Shaping a nanobody against a DUF4240 protein

A phenylalanine stands out from a helix of the target, a DUF4240 domain-containing protein from unclassified Candidatus Omnitrophota. With a second phenylalanine one turn away and methionines nearby, it forms a greasy patch bordered by charged residues. A script made substitutions in a nanobody directed at this patch, and each round was compared with the best design up to that point, called the reference. All structures and outcomes here are computed predictions, and none was measured in an experiment.

Target sequence: MNEQEFWAYCDELRKYPGNYADGDRLPREIVIQMGELLLQKRVSPRAQTTIMMTLAHQWRSKEALKYLKAYNQMQDDEGMRIFTQFAIEECRW

Starting nanobody: EVQLVESGGGLVQPGGSLRLSCAASDYLDSFGFVGWYRQAPGKGREFVAAITYGGRTKYADSVKGRFTISRDNSKNTVYLQMNSLRAEDTAVYYCAAYPLENLGKSYWGQGTQVTVSS

Predicted structure:
């Protein structure tokens, strides 16, 4: 999955807003693809934020949590670190 | 460019309360989060509290249960309600806003002094 494919997937999700709200589970392979994209340093800051929020909403997902924790270890930037910590806390619900 | 203006600081007795305000020159929904930090004389800056655009909050352990962060989108303002104040809360309090477009680019206010003294 690249950034253009990520945004296309997000647009598909918006067509079904009732399923996107309140903890709808993404397929495991999609979570993995988004997590791998997040760890690459080739995505825009806006895509990074959106992926983090998407993974945070995969409550108690081992895969989502693993990627968020790995991403947190890569951060030197205070804003990104704080936001990633919010995402980790939410994902553990 | 985003400008942040803090207000509401002052002198208060131990056990007292203050409410800090951070007025932003842009819509609050343009930020991933807004945070409060403080710096006491001779010490490093420390994190106090943060609120995300979605309303989730985070607090430093030292203020949890005493401080409450909130937001009012209609006024583009983030608040820090500080109750049960202690001498160790004495510091300059800063707000910082982190844009969704680039969370690494922060905007900071000038600070407001909070002094807790008998």
């Amino acid at each position: 999955m690249n950034e253009q494919e990520f945004w296309a997937y997000c647009d598909e999700l918006r067509k079904y807003p009732g399923n996107y709200a309140d903890g709808d589970r993404l397929p495991r392979e999609i979570v993995i693809q988004m997590g791998e994209l997040l760890l690459q340093k080739r995505v825009s800051p806006r895509a990074q934020t959106t992926i983090m929020m998407t993974l945070a909403h995969q409550w108690r997902s081992k895969e989502a949590l693993k990627y968020l924790k790995a991403y947190n270890q890569m951060q030197d930037d205070e804003g990104m670190r704080i936001f990633t910590q919010f995402a980790i806390e939410e994902c553990r619900w | 460019e985003v400008q942040l203006v803090e207000s509401g600081g002052g002198l208060v007795q131990p056990g007292g309360s203050l409410r800090l305000s951070c007025a932003a020159s842009d819509y609050l929904d343009s930020f991933g989060f807004v945070g409060w930090y403080r710096q006491a004389p001779g010490k490093g800056r420390e994190f106090v509290a943060a609120i995300t655009y979605g309303g989730r909050t985070k607090y430093a352990d030292s203020v949890k249960g005493r401080f409450t962060i909130s937001r009012d989108n209609s006024k583009n303002t983030v608040y820090l309600q500080m109750n049960s104040l202690r001498a160790e809360d004495t510091a300059v309090y800063y707000c910082a806003a982190y844009p969704l477009e680039n969370l690494g680019k922060s905007y900071w206010g000038q600070g407001t002094q909070v002094t807790v003294s008998s």

Residues are numbered sequentially along each chain, without an antibody scheme. At the start, the nanobody's CDR2 loop lay over that phenylalanine, target Phe86, while CDR1 met its neighbour Phe83 and CDR3 reached target Arg46, Thr49 and Met80.

Round 1 tried G32Y in CDR1, where the glycine only grazed target Phe83. The predicted effect on binding was negative. The variant could not be placed reliably on the target, perhaps because this position has no room for a ring or needs glycine's flexible backbone.

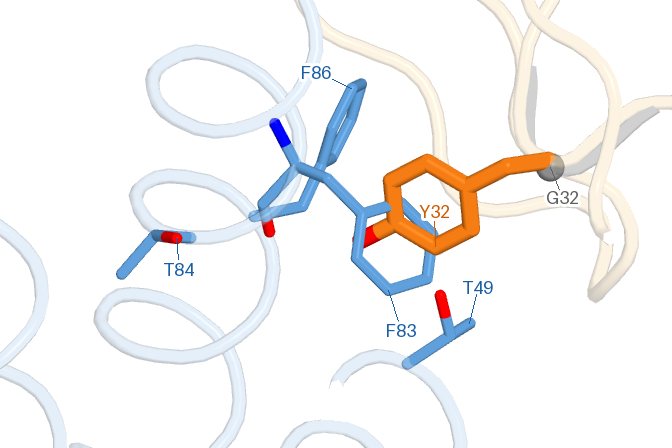
G32Y overlaid on the reference pose near target Phe83 and Phe86, with the old residue gray, the new one orange and target residues blue. In every panel, a dashed line is a polar contact in that particular model; the discussion ignores those that don't recur across predictions.

Round 2 brought T52N+G54N+R56V to CDR2. Binder Thr52 had rested on target Phe86, Gly54 had no steady partner, and Arg56 lay against target Trp93 and formed a salt bridge with Glu90. Together they gave a large improvement in predicted binding, and this design became the reference.

Both new asparagines hydrogen bonded to target Glu90, and Asn52 kept the contact with Phe86. Binder Val56 packed against target Phe86, Glu90 and Trp93, and binder Phe33 now reached Phe86 too. Short amides donating to the carboxylate, beside a compact hydrophobic group, probably suited this surface better than a long, flexible arginine, though no single substitution can take the credit.

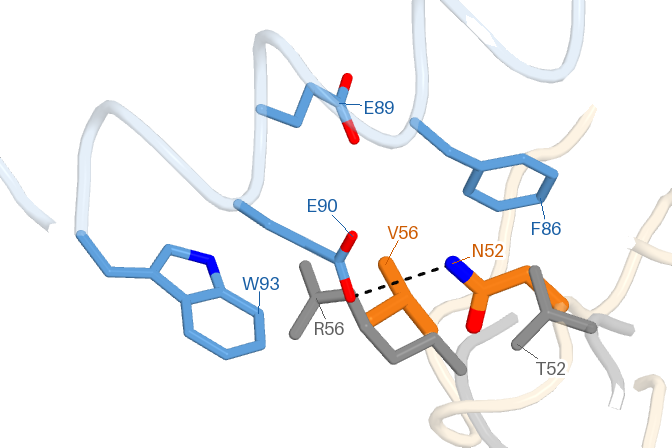
R56V and T52N beside target Phe86, Glu90 and Trp93.

Round 3 tested N52F+Y53G+V56S. Binder Asn52 and Val56 sat around target Phe86 and Glu90, while Tyr53 lay on target Met53 and Phe83. Per the model, the trio probably impaired recognition severely. No dependable pose emerged, and the likely costs were a lost hydrogen bond donor and less cover for the hydrophobic patch.

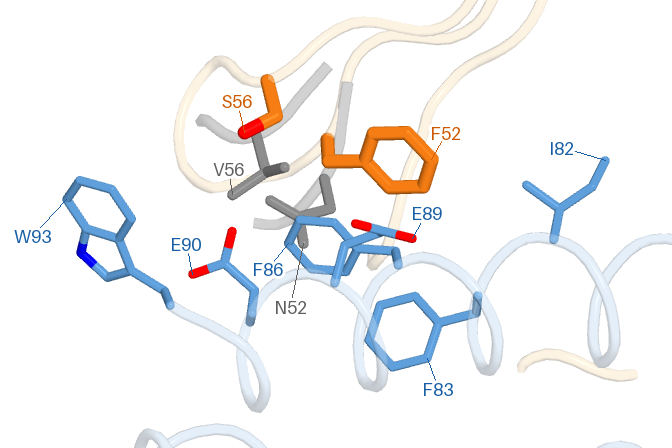
N52F and V56S near target Phe86, Glu90 and Trp93.

Round 4 introduced G32R+L100F+L103R. All three original residues touched target Phe83, the glycine only faintly. Binder Leu100 also made a backbone hydrogen bond to target Thr49, and Leu103 nestled against target Thr49 and Met80. The variant was predicted to stick far worse than the reference and had no convincing placement. Putting a charge into leucine's largely nonpolar niche is one plausible cause.

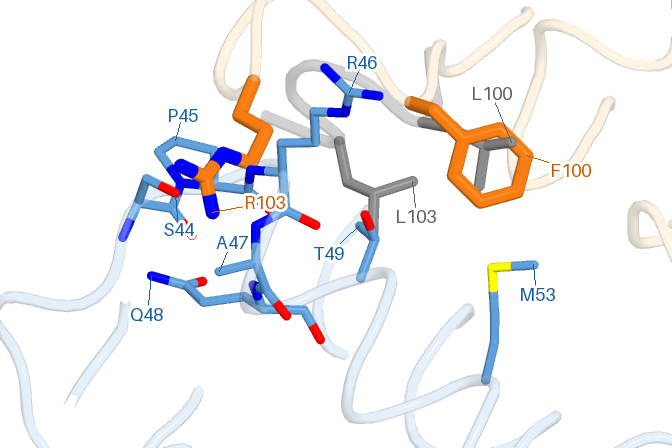
L103R and L100F overlaid on the reference pose near target Pro45, Arg46 and Thr49.

Round 5 made N52V+Y53F+V56I, at the CDR2 residues covering target Met53, Phe83, Phe86, Glu90 and Trp93. The computed effect on binding was strongly negative, and the pose was uncertain. Shapes changed only modestly, so losing the asparagine amide and tyrosine hydroxyl may have mattered.

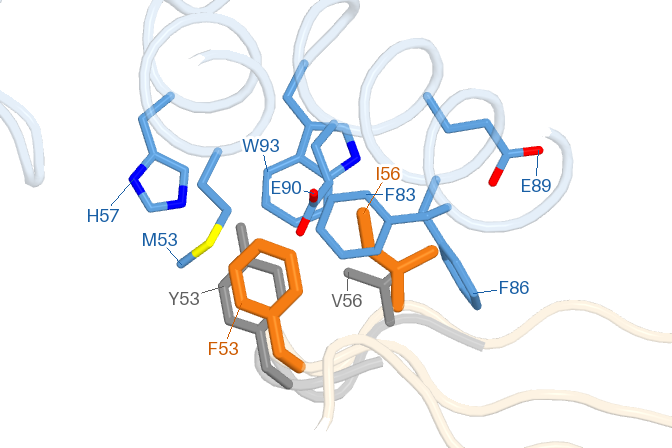
Y53F and V56I overlaid on the reference pose near target Met53, His57, Phe86 and Trp93.

Round 6 tried L100I alone, replacing the leucine that leaned on target Phe83 and bonded through its backbone to Thr49. The result was an improvement in predicted binding, and the substitution was carried forward.

Binder Ile100 kept the backbone bond and packed on target Thr49 instead of Phe83. Elsewhere, binder Tyr53 and Asn54 gained hydrogen bonds to target His57, while binder Tyr37 lost contact with target Glu78. Isoleucine branches closer to the backbone, which may have seated the loops a little differently.

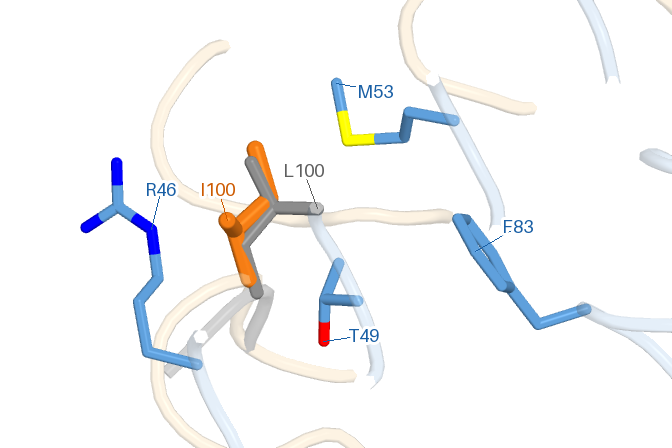
L100I among target Arg46, Thr49, Met53 and Phe83.

Round 7 made G104T, at a CDR3 glycine that just brushed target Met80. According to the model, it probably enhanced recognition, and it joined the reference. Binder Thr104 packed against target Asp77 and Met80, although Asn54 lost its bond to target His57. A small side chain seems to have filled space that glycine left empty.

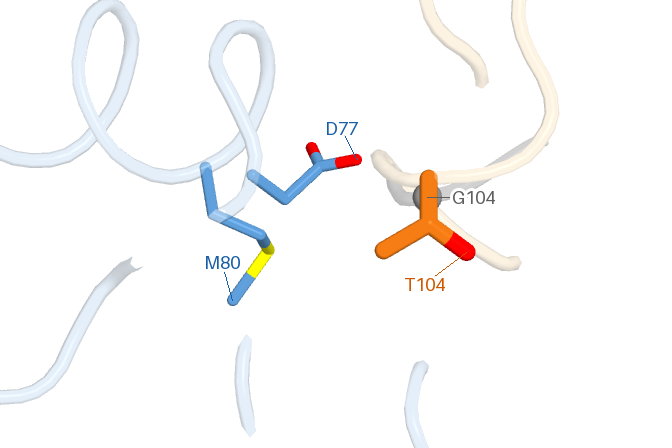
G104T beside target Asp77 and Met80.

Round 8 combined G32P+E101H+L103V. Binder Gly32 skimmed target Phe83, Glu101 held target Arg46 by a salt bridge and a backbone hydrogen bond, and Leu103 touched target Thr49, Met80 and Phe83. This nanobody was expected to stick far worse than the reference. Its position was unresolved, but it had given up a complementary charge and shortened a hydrophobic side chain, and proline may have distorted CDR1.

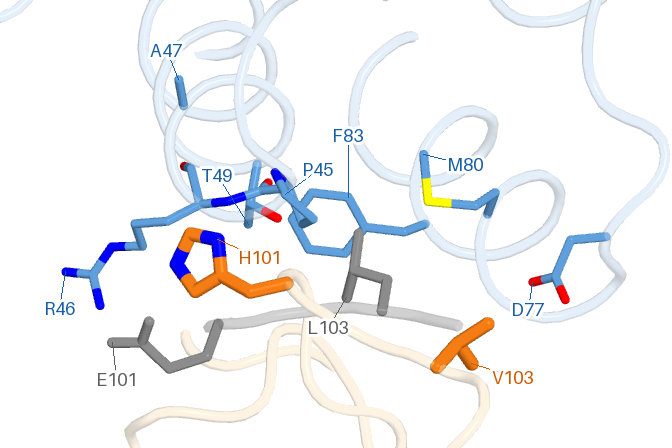
L103V and E101H overlaid on the reference pose near target Arg46, Thr49 and Met80.

Round 9 put G32E at the glycine bordering target Phe83. The modelled effect on binding was strongly negative, with no trustworthy pose. Since tyrosine and glutamate each did harm alone despite their different chemistry, limited space or backbone geometry seems the likeliest explanation.

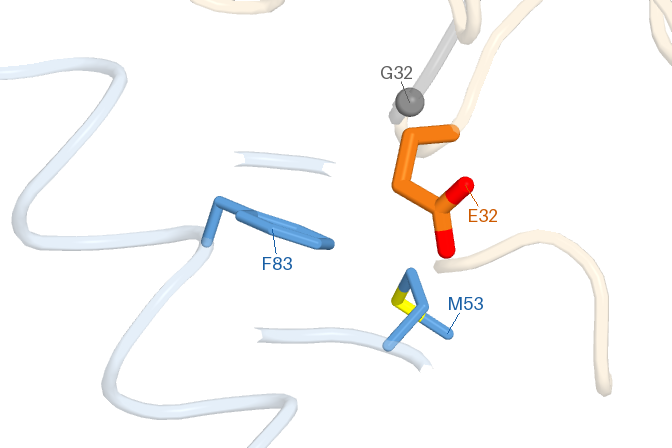
G32E near target Met53 and Phe83.

Round 10 tested Y53K+V56A+E101L. Binder Tyr53 had engaged target Met53, Phe83 and His57, Val56 covered target Phe86, Glu90 and Trp93, and Glu101 paired with target Arg46. What followed was a steep decline in predicted binding.

Binder Lys53 found no steady partner, Ala56 reached only target Phe86, and Leu101 touched target Arg46 without the salt bridge. Both CDR2 asparagines lost their bonds to target Glu90. A new hydrogen bond from binder Tyr37 to target Glu78 apparently could not offset all this.

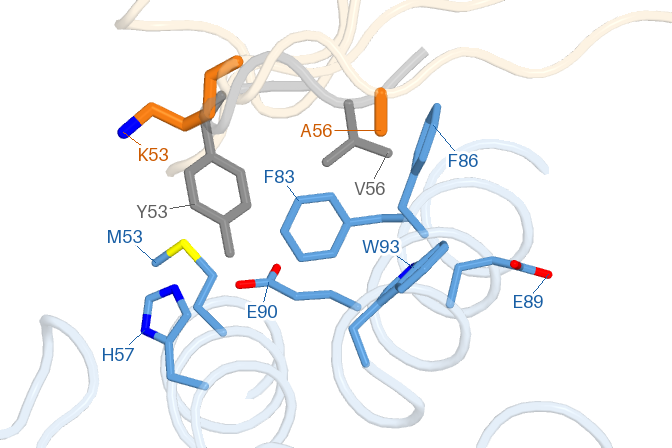
V56A and Y53K with target Met53, His57, Phe86 and Trp93.

Round 11 tried L103M, at the leucine lodged among target Thr49, Met80 and Phe83. The model indicated that it probably impaired recognition. Methionine kept Met80 and Phe83 but lost Thr49. Binder Thr104 also slipped off target Met80, although Asn54 regained its bond to target His57. Leucine's branched shape probably fills this niche better than a linear chain.

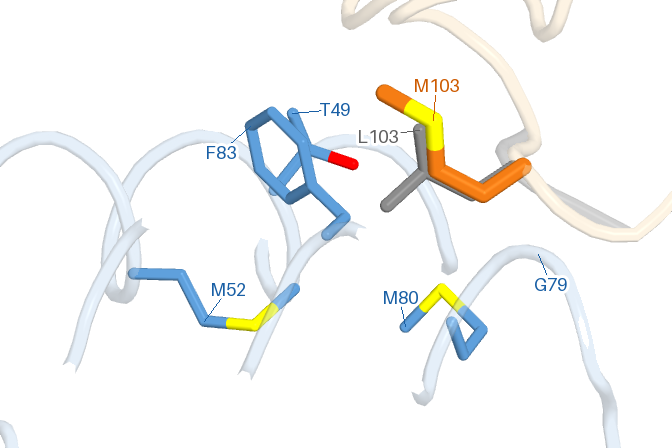
L103M among target Thr49, Met80 and Phe83.

Round 12 introduced N52D+K58Y+I100L. Binder Asn52 bonded to target Glu90, Lys58 lay along target Gln85 and Phe86 with a salt bridge to Glu89, and Ile100 touched target Arg46 and Thr49. The variant was predicted to hold on far less well than the reference, and no reliable complex formed in the model. Adding an acid and removing a base beside the target's glutamates probably created repulsion.

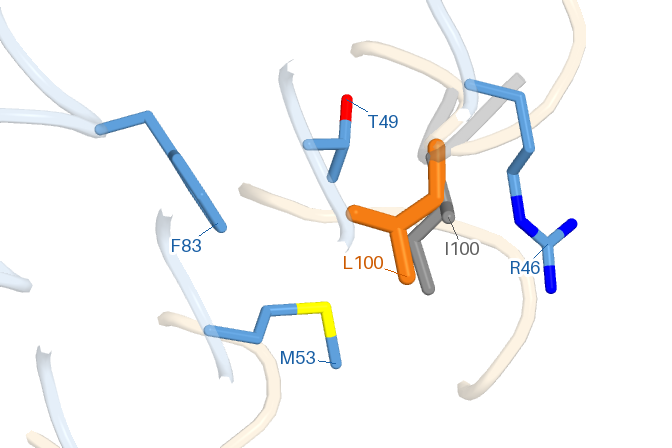
I100L overlaid on the reference pose near target Arg46, Thr49 and Phe83.

Round 13 made F33T+A50L+L103W. Binder Phe33 spanned target Gly79, Ile82, Phe83 and Phe86, Ala50 abutted Phe86, and Leu103 filled its niche by target Met80. The predicted effect on binding was sharply negative. With the pose in doubt, one can only infer that removing a central ring and adding bulk elsewhere spoiled the fit.

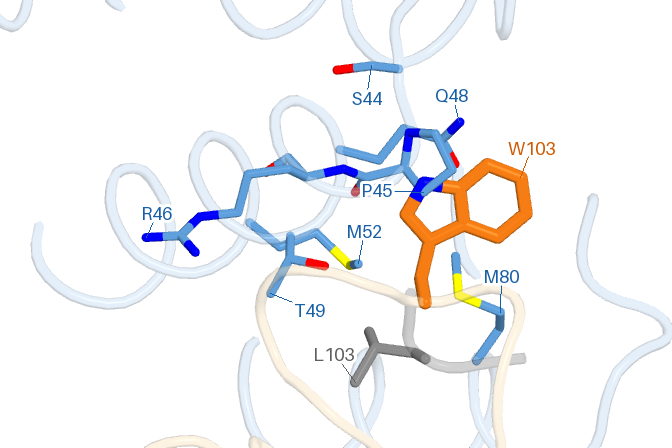
L103W overlaid on the reference pose near target Pro45, Thr49 and Met80.

Round 14 combined A50V+I51L+T104N. Binder Ala50 touched target Phe86, Ile51 scarcely reached it, and Thr104 rested on target Asp77 and Met80. The combination produced a large decline in computed binding.

Binder Val50 still met target Phe86, but Leu51 had no stable contact and Asn104 only skimmed its partners. Binder Asn52 and Tyr53 lost their hydrogen bonds, and Val56 left target Glu90, suggesting that CDR2 had been nudged out of position.

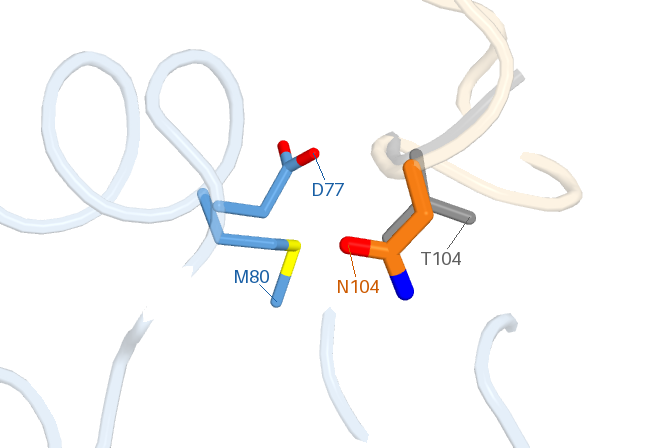
T104N beside target Asp77 and Met80.

Round 15 tested F33W+I100T+L103Y. Binder Phe33 and Leu103 both pressed on the patch around target Phe83, and Ile100 lay against target Arg46 and Thr49. In the model, recognition probably suffered badly. No clear pose was found, and the larger rings may simply not have fitted.

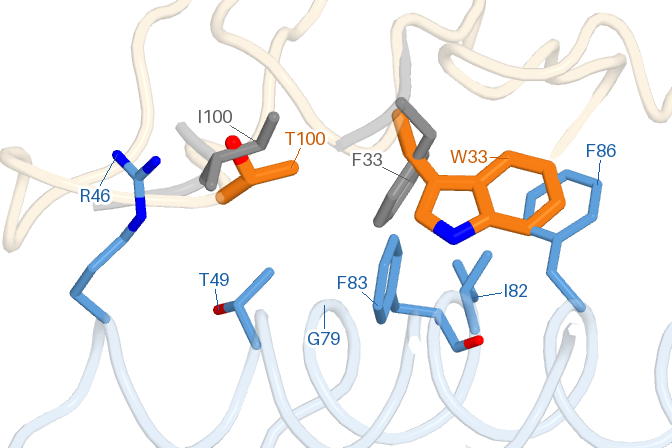
F33W and I100T overlaid on the reference pose near target Thr49, Ile82, Phe83 and Phe86.

Round 16 brought G32Y+Y53F+T104S. Binder Gly32 edged target Phe83, Tyr53 packed nearby and bonded to target His57, and Thr104 met target Asp77 and Met80. The variant was expected to stick far worse than the reference, and its placement was uncertain. G32Y had already hurt on its own, and losing the Tyr53 hydroxyl may have added to the damage.

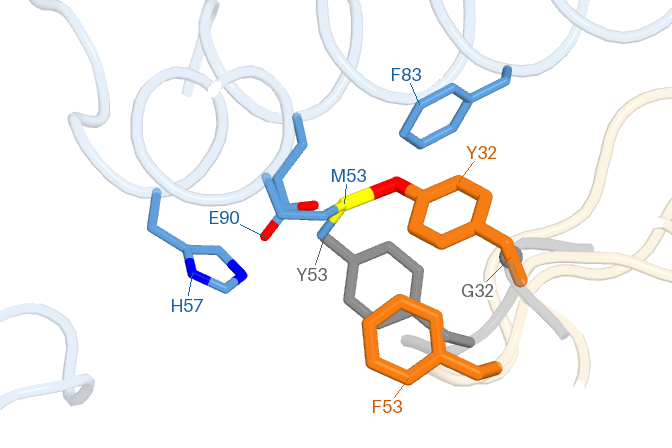
Y53F and G32Y near target Met53, His57 and Phe83.

Round 17 isolated T104S, at the threonine resting on target Asp77 and Met80. The predicted effect on binding was neutral, so the reference stayed. Serine made only glancing contact with those residues, so packing alone does not explain why threonine had beaten glycine.

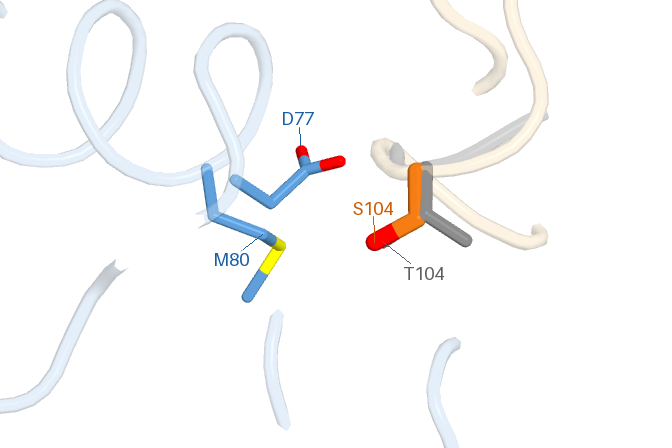
T104S beside target Asp77 and Met80.

The best design overall came from round 7 and carried T52N+G54N+R56V+L100I+G104T. It was predicted to bind far better than the starting nanobody, with a confidently modelled interface.

Final nanobody: EVQLVESGGGLVQPGGSLRLSCAASDYLDSFGFVGWYRQAPGKGREFVAAINYNGVTKYADSVKGRFTISRDNSKNTVYLQMNSLRAEDTAVYYCAAYPIENLTKSYWGQGTQVTVSS

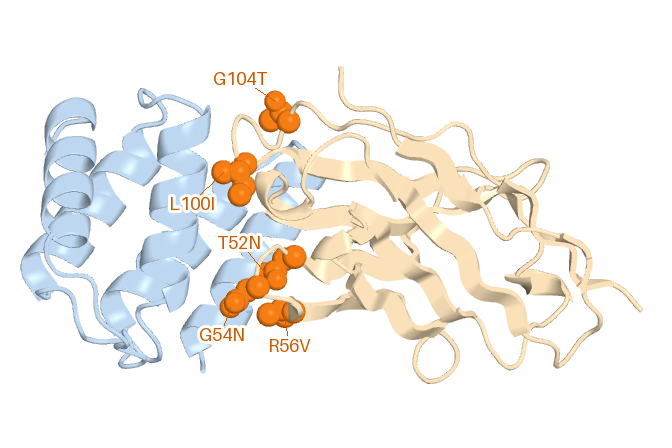
The final complex, with the target pale blue, the binder pale orange and side chains that differ from the start shown as orange spheres.

Against this target, the predictions favor a closely fitted hydrophobic centre with polar partners around it. Binder Phe33, Ala50, Tyr53, Val56 and Leu103 covered the surface around target Phe83 and Phe86. At the rim, the favored design offered neutral hydrogen bond donors at 52 and 54 for target Glu90, tyrosine at 53 for target His57, lysine at 58 for target Glu89 and glutamate at 101 for target Arg46. Most of these positions were changed only in groups, so their individual roles remain inferences.

The single substitutions give firmer guidance. Predictions favor glycine at binder position 32, isoleucine over leucine at 100, leucine over methionine at 103, and a small hydroxyl residue, threonine or serine, at 104. More tentatively, they argue against enlarging the central side chains, stripping hydrogen bonding groups from CDR2, or placing an acid beside the target's glutamates.